A tyrosine is the lone aromatic residue at this site, set among short strands, glycine-rich loops and several aspartates. The target was a peptidase M10 serralysin C-terminal domain-containing protein from the Telluria group, and the starting design was a 64-residue minibinder. All structures and binding changes below were predicted by computation, and none was observed experimentally.

Target: MADALDGGAGNDTIYGGNGNDTITGGAGSDALNGGSGNDAFRFVNFNQGADNISDFISKTDVIQVLGTGFGLQAGNAVILRTGSSTPATSGTDPQFLYNTTSGALYFDQDGEGTAHDAVQILTLIGQKTLVASDIVVVEM

Starting binder: DEHHFDPDGVRVSPSMKLEALIPFFENGKLKVKFIFRDEYGNPKIIIKPVTLRQLREAIKQAYQ

The predicted pose of the binder on its target:
Amino acid sequence: MADALDGGAGNDTIYGGNGNDTITGGAGSDALNGGSGNDAFRFVNFNQGADNISDFISKTDVIQVLGTGFGLQAGNAVILRTGSSTPATSGTDPQFLYNTTSGALYFDQDGEGTAHDAVQILTLIGQKTLVASDIVVVEM
Amino acid sequence: DEHHFDPDGVRVSPSMKLEALIPFFENGKLKVKFIFRDEYGNPKIIIKPVTLRQLREAIKQAYQ
């Protein structure tokens, strides 16, 4: 059974260790390490601070985002734009923007819409490979 | 269904047991290290900054 850990409020440090873990940093800027296994880093919404993830491994670990918190449909593929500088948005659909140099991942809820700016939700500190299928939309 | 620990709403799966609650200072800040173990004996660690009041509550909950 996968282990669930939630740090709650505050700037927390969480080590998942062995096993397949689901890690929620919660509110604040958290330092997250999944450890060995297939780990999920879960985000309830995009407005709770940005977390650092020290050991994310593309195609092994996942970033889970709650559909209700991000305005996305569970089961749908996400839009991910990547670049060595944070990419510009394209279109007005909700989309993720990833800077491959810094490891910073942003979410923009309305793309080129002017109502909302992109918000950083995490930074990958170690390996910085990230593809769209690593980000999954889940329901609660 | 989840075990809840103060301070600040730490939550873990019901199958986990709290093994240790270790207060310490880092750069003049009081922190607590929670060590949980899952049903297979694997340790899981959450480290949080705390006030003295929050630490007292965490100790109280750990020994309930």
């Amino acid at each position: 059974m996968a282990d669930a850990l939630d740090g709650g409020a505050g700037n927390d440090t969480i080590y998942g260790g062995n096993g397949n873990d689901t890690i929620t940093g919660g509110a604040g800027s958290d330092a997250l390490n999944g450890g060995s296994g297939n780990d999920a880093f879960r985000f309830v919404n995009f407005n709770q601070g940005a977390d650092n993830i020290s050991d994310f491994i593309s195609k092994t670990d996942v970033i889970q985002v709650l559909g209700t918190g991000f305005g996305l449909q569970a089961g749908n593929a996400v839009i991910l734009r990547t670049g060595s500088s944070t990419p510009a948005t394209s279109g007005t659909d909700p989309q993720f923007l990833y800077n491959t140099t810094s490891g910073a991942l942003y979410f923009d809820q309305d793309g080129e819409g002017t109502a909302h700016d992109a918000v950083q939700i995490l930074t990958l500190i170690g390996q910085k490979t990230l593809v769209a299928s690593d980000i999954v939309v889940v329901e609660m | 269904d989840e075990h809840h620990f103060d301070p600040d709403g730490v939550r873990v799966s019901p199958s986990m047991k709290l093994e240790a609650l270790i207060p310490f200072f880092e750069n003049g800040k009081l922190k607590v290290k929670f060590i949980f173990r899952d049903e297979y004996g694997n340790p899981k660690i959450i480290i949080k900054p705390v006030t003295l009041r929050q630490l007292r509550e965490a100790i109280k909950q750990a020994y309930q």

The starting binder paired backbone to backbone with the target along two stretches. Its Asp8, Arg11 and Ser13 bonded to target Ala9, Asp6 and Ala4, and its Ile45 and Ile47 to target Tyr15 and Thr13. Binder Lys44 formed salt bridges with target Asp3 and Asp21, and Lys48 with target Asp12. Each variant was made from the best design so far, called the parent, and swaps always refer to the binder.

For the S13K/E39R/K44G/P49S variant, the interface was predicted to bind far worse. No reliable pose emerged. Glycine removed the Lys44 side chain, with its salt bridges and its hydrogen bonds to the backbone of target Gly16 and Asn18. That was a plausible cause, though the swap was not isolated.

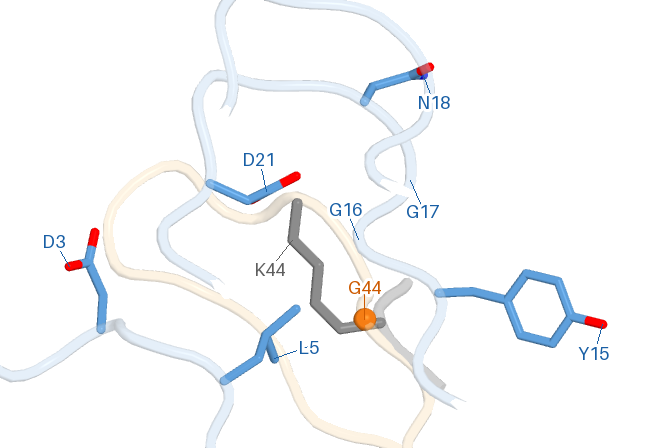
K44G beside target Asp3, Gly16, Asn18 and Asp21, with the old side chain gray, the new one orange and target residues blue. Here and below, any dashes link polar atoms that lie close in one sampled model; the text follows the consensus of the predictions, so the two can differ.

V12A/M16L/E39D, on a look at its model, did not appreciably move predicted binding. Binder Leu16 lay against target Asp3 and Leu5 as methionine had, and positions 12 and 39 had only grazed the target. Binder Ser15 and Asn42 gained hydrogen bonds to no evident benefit, and the parent stayed.

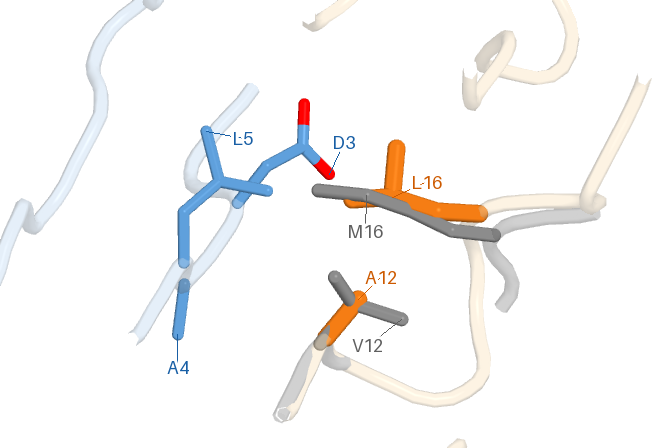
M16L and V12A near target Asp3, Ala4 and Leu5.

Computed against the parent, D8N/D38N was positive for binding and became the new parent. Binder Asn8 kept the backbone bond to target Ala9. On the binder's fourth strand, Asp38 had sat close to the like-charged target Asp3, whereas Asn38 hydrogen-bonded to it. Trading repulsion for a bond probably helped, although both swaps lowered the negative charge facing an acidic site.

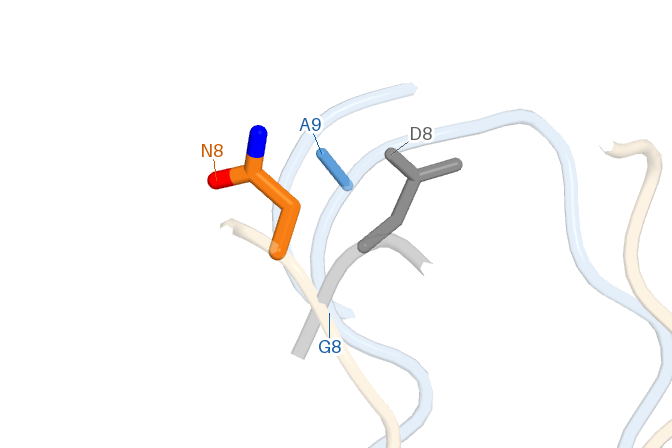
D8N beside target Gly8 and Ala9.

On this prediction, V10I/N42D/P49E would make binding much weaker. Binder Asp42 scarcely reached target Asn18, Glu49 lost proline's contact with target Asn11, and Ile10 made no lasting contact. Binder Arg11 and Ser13 also lost their bonds to target Asp6 and Ala4, suggesting that this stretch had slipped out of alignment.

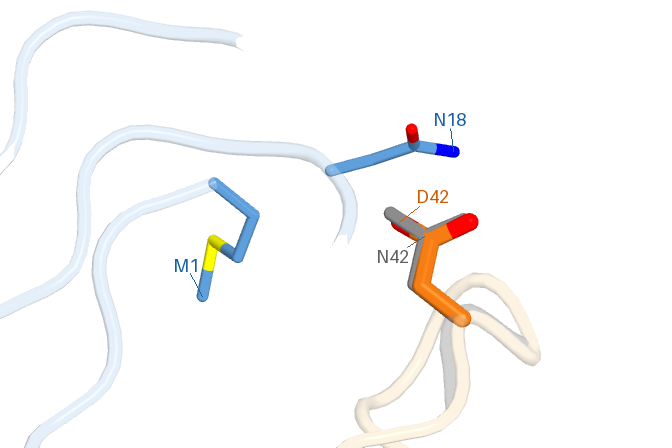
N42D with target Met1 and Asn18.

Against the target, the G9E/P49V form performed far worse than the parent in the model, and gave no trustworthy pose. Binder Gly9 had sat in a loop skimming target Asp6, Gly7 and Gly8, where a side chain might crowd the partner or strain the turn. Losing Pro49 could also have mattered.

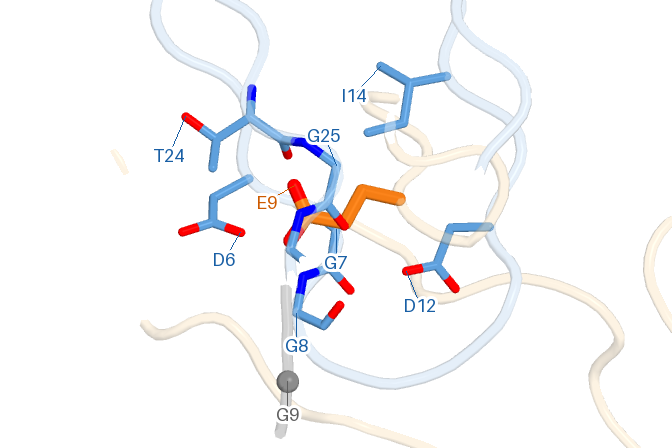
G9E, laid onto the parent's pose, near target Asp6, Gly7, Gly8 and Asp12.

Given M16L/V32L/P43E, the binder was expected to bind better, and all three swaps were carried forward. The contacts did little to explain it. Binder Leu16 touched target Asp3 but no longer Leu5, Leu32 lay off the interface, and Glu43 only brushed target Gly16 and Gly17. Binder Ser13 gained packing against target Ala4.

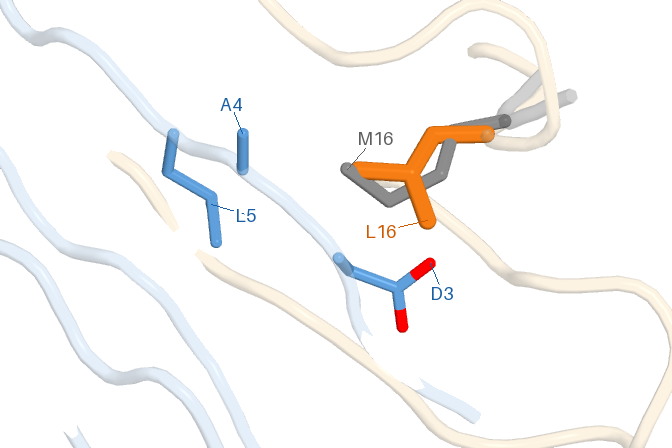
M16L beside target Asp3, Ala4 and Leu5.

For the S15M/N38Y/K44T variant, modelled binding was far worse, with no dependable pose. Binder Ser15, Asn38 and Lys44 had all made polar contacts with target Asp3, so replacing them together probably stripped that carboxylate of its partners.

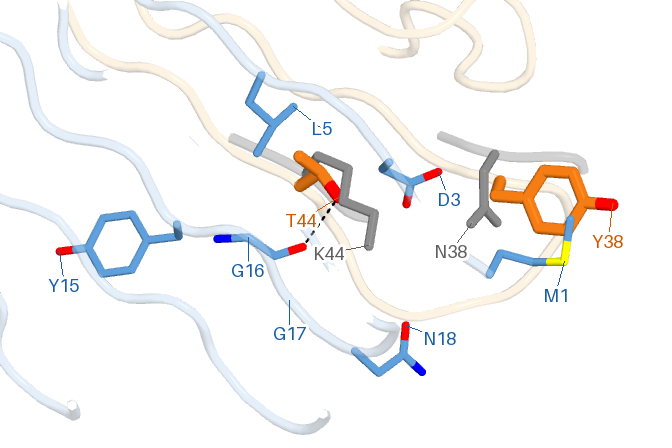
K44T and N38Y near target Asp3, Leu5, Gly16 and Asn18.

P7L/R11L/N42D/I45L, examined next, improved predicted binding and became the parent. Binder Leu11 and Leu45 kept the backbone bonds to target Asp6 and Tyr15, and Leu45 still lay against the tyrosine. Binder Asp42 rested on target Asn18, Leu7 made no stable contact, and Leu16 regained target Leu5. With so little changed at the swapped positions, no single swap could be credited.

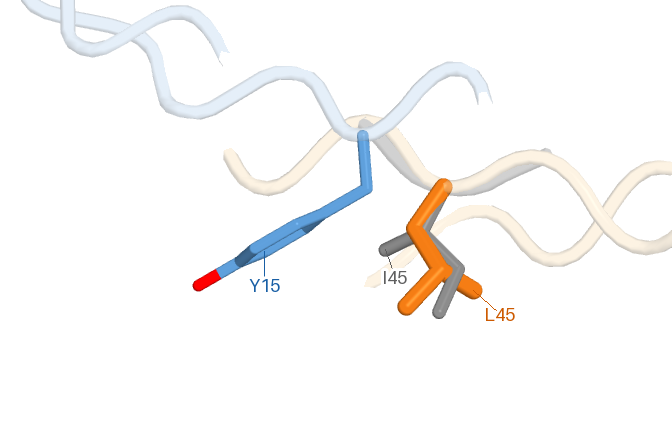
I45L against target Tyr15.

Computed against this parent, N8A/E39D/D42N was strongly negative for binding. Binder Ala8 lost the backbone bond and packing with target Ala9, while Asn42 still touched target Asn18 and Asp39 stayed clear. Binder Ser15 also lost its bond to target Asp3. Asparagine and aspartate readily adopt turn conformations, which may be why they held the position 8 loop where alanine did not.

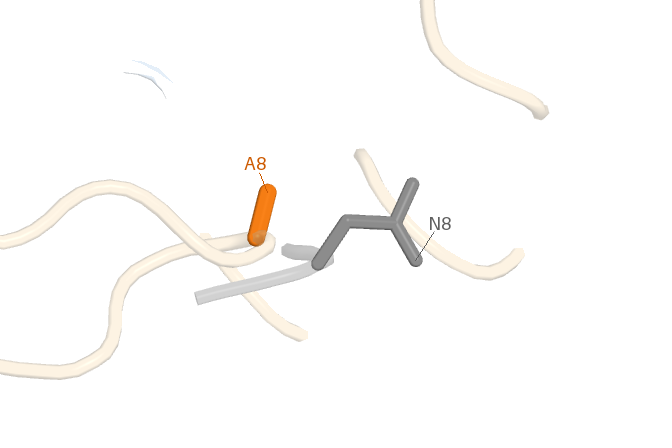
N8A, with the parent laid onto the new pose and no target residue close enough to draw.

On this prediction, L11P/S13T would weaken binding greatly. Binder Pro11 touched target Asp6 but lost the backbone bond, as might be expected of a residue with no amide hydrogen. Binder Thr13 touched target Ala4 without serine's hydrogen bonds, and Asn8 let go of target Ala9. The pairing along this stretch had come undone.

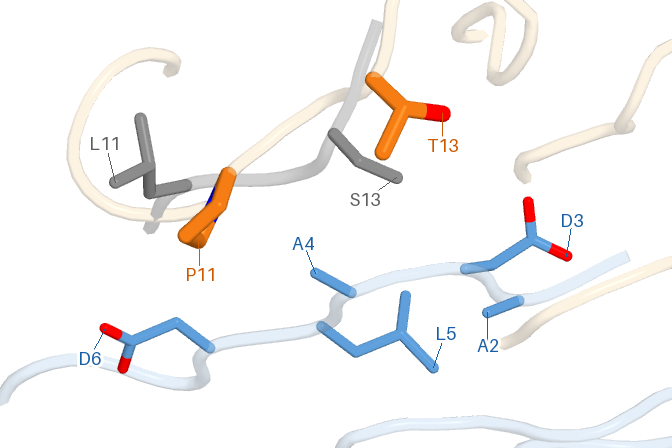
S13T and L11P along target Ala2 to Asp6.

Against the target, the N38Y/I47D form was predicted to perform far worse than the parent. Binder Tyr38 lost the hydrogen bond to target Asp3 and hardly reached it. Binder Asp47 kept the backbone bond to target Thr13, but aspartate is a poor strand former and added negative charge. Either swap could have been responsible.

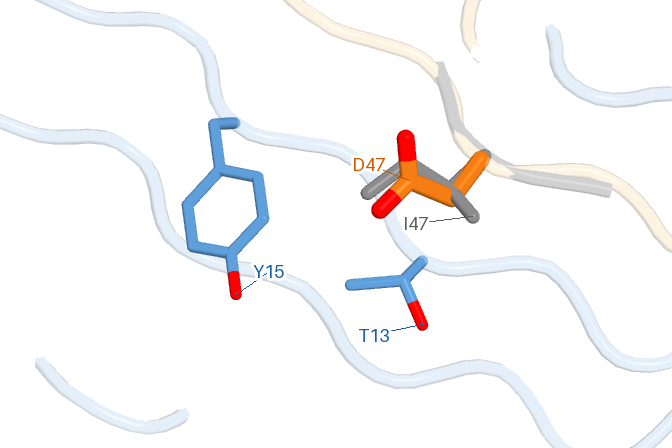
I47D near target Thr13 and Tyr15.

Given L11M/N38Q/K44Q/L45I, the binder would likely bind far worse. Binder Met11 and Ile45 preserved their backbone bonds. Binder Gln44 held only target Gly16, giving up the salt bridges, and the longer Gln38 no longer bonded to target Asp3. Neutral polar side chains apparently could not stand in for the lysine's charge and the asparagine's fit.

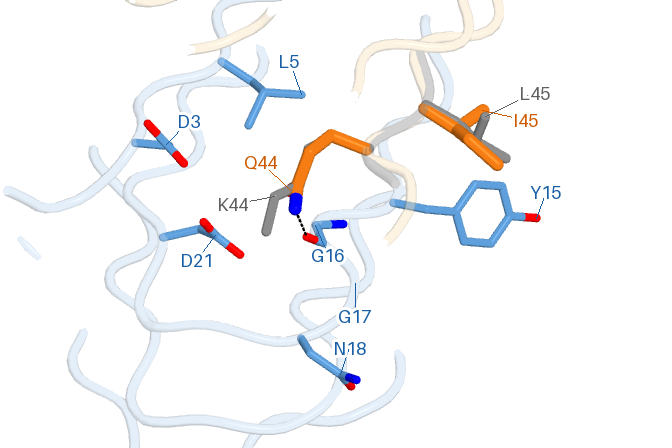
K44Q and L45I near target Asp3, Tyr15, Gly16 and Asp21.

For the S15L/L16N/E39K/D42S variant, the interface was computed to bind much worse. Binder Ser15 had touched target Met1 and bonded to Ala2 and Asp3, and leucine kept none of this. Binder Asn16 bonded to target Asp3 but left Leu5, Ser42 bonded to the backbone of target Asn18, and Lys39 stayed clear. The new bonds seemingly did not repay the losses.

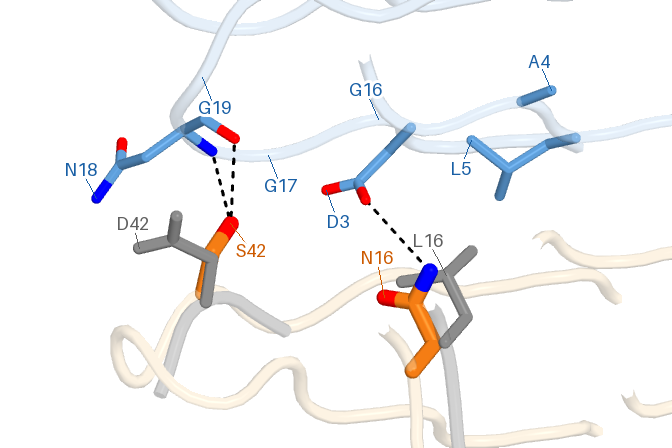
L16N and D42S near target Asp3, Leu5 and Asn18.

N8Y/P49K, on inspection, impaired predicted binding, though less severely. Binder Tyr8 lost target Ala9 and merely grazed Gly7, while Lys49 made no lasting contact. A salt bridge appeared between binder Asp1 and target Arg42, but apparently did not make up for the released loop.

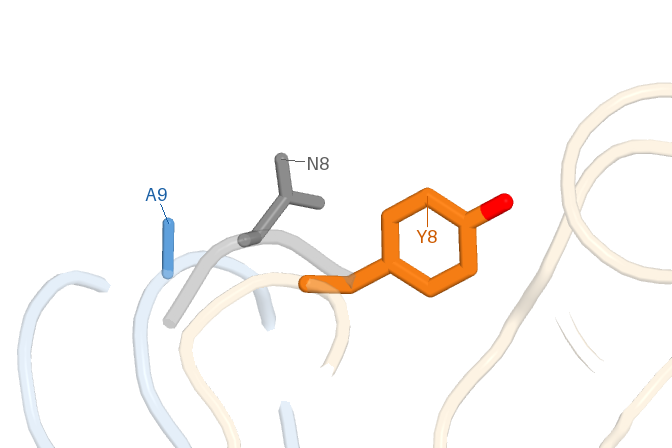
N8Y beside target Ala9.

Computed against the parent, G9V/L16F was strongly negative for binding. Binder Phe16 touched target Asp3 but not Leu5, and Val9 only skimmed the target. The pairing shifted register: binder Val10 replaced Leu11 in bonding to target Asp6, Val12 bonded to target Ala4, and Asn8 lost target Ala9. This fitted the idea that the turn needed its glycine.

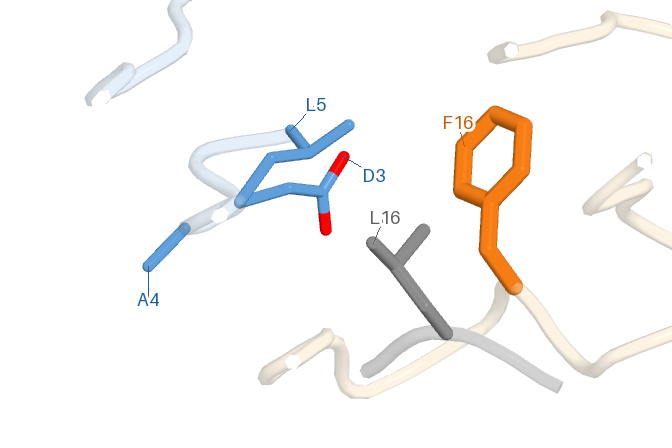
L16F beside target Asp3, Ala4 and Leu5.

On this prediction, K44F/L45I/I46V would make binding far weaker. Binder Ile45 and Val46 kept their predecessors' contacts. Binder Phe44 packed broadly, reaching target Leu5, Ile14, Tyr15 and Ile23, but lay against Asp3 and Asp21 with no charge to offer them. Wider packing appeared a poor exchange for the lysine's salt bridges and hydrogen bonds.

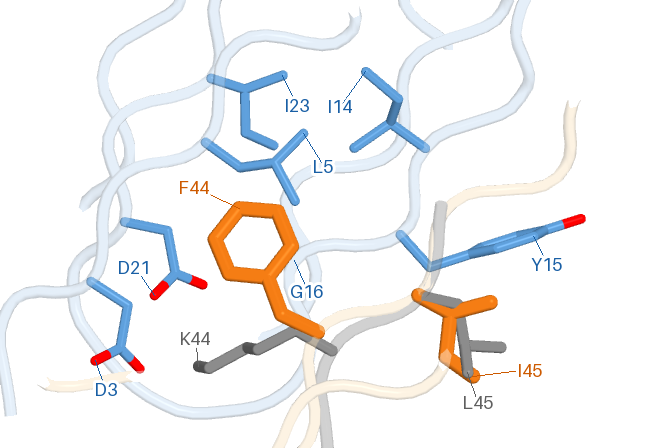
K44F and L45I among target Asp3, Leu5, Ile14, Tyr15, Asp21 and Ile23.

Against the target, the N8F/L16V form performed worse than the parent in the model. Binder Phe8 lost the backbone bond to target Ala9, as alanine and tyrosine had. The shorter Val16 reached only target Asp3, and binder Ile46 also left target Leu5, so both the loop and the hydrophobic packing seemed to loosen.

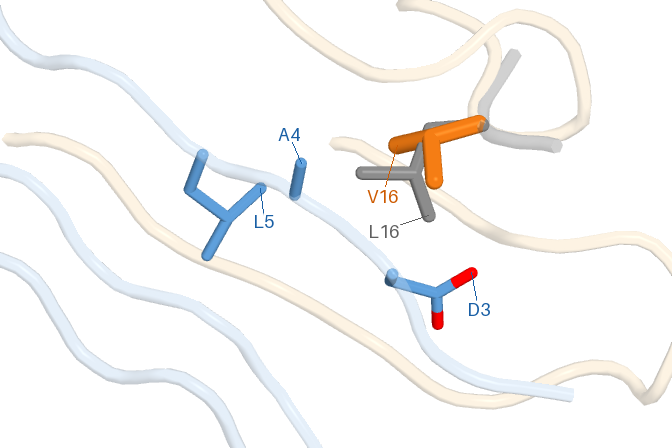
L16V beside target Asp3, Ala4 and Leu5.

The best design overall was therefore the parent carrying P7L/D8N/R11L/M16L/V32L/D38N/N42D/P43E/I45L. It was predicted to bind far better than the starting binder, with a confidently modelled interface.

Final binder: DEHHFDLNGVLVSPSLKLEALIPFFENGKLKLKFIFRNEYGDEKLIIKPVTLRQLREAIKQAYQ

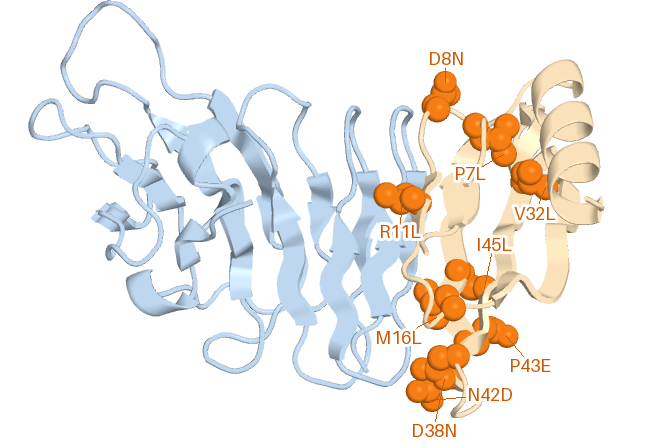
The final complex, with the target pale blue, the binder pale orange and side chains that differ from the start shown as orange spheres.

The predictions favored a binder that kept its backbone paired with the target, through positions 8, 11 and 13 on one side and 45 and 47 on the other. Around target Asp3 they favored binder Lys44, which also reached target Asp21, and small neutral hydrogen-bond donors, Ser15 and Asn38. Binder Lys48 served target Asp12 throughout the parents but was never varied. Aliphatic side chains suited the rest: binder Val12, Leu16 and Ile46 against target Leu5, and Leu45 against target Tyr15. The loop at target Ala9 fared best with binder Asn8 followed by Gly9.

The models argued against proline at binder position 11, alanine or aromatics at 8, a side chain at 9, an acidic or larger residue at 38, and any tested replacement of Lys44. Every variant lacking binder Pro49 also fared worse, despite its slight contact. Because the swaps always came in groups, these preferences remained inferences, firmest where the same loss recurred.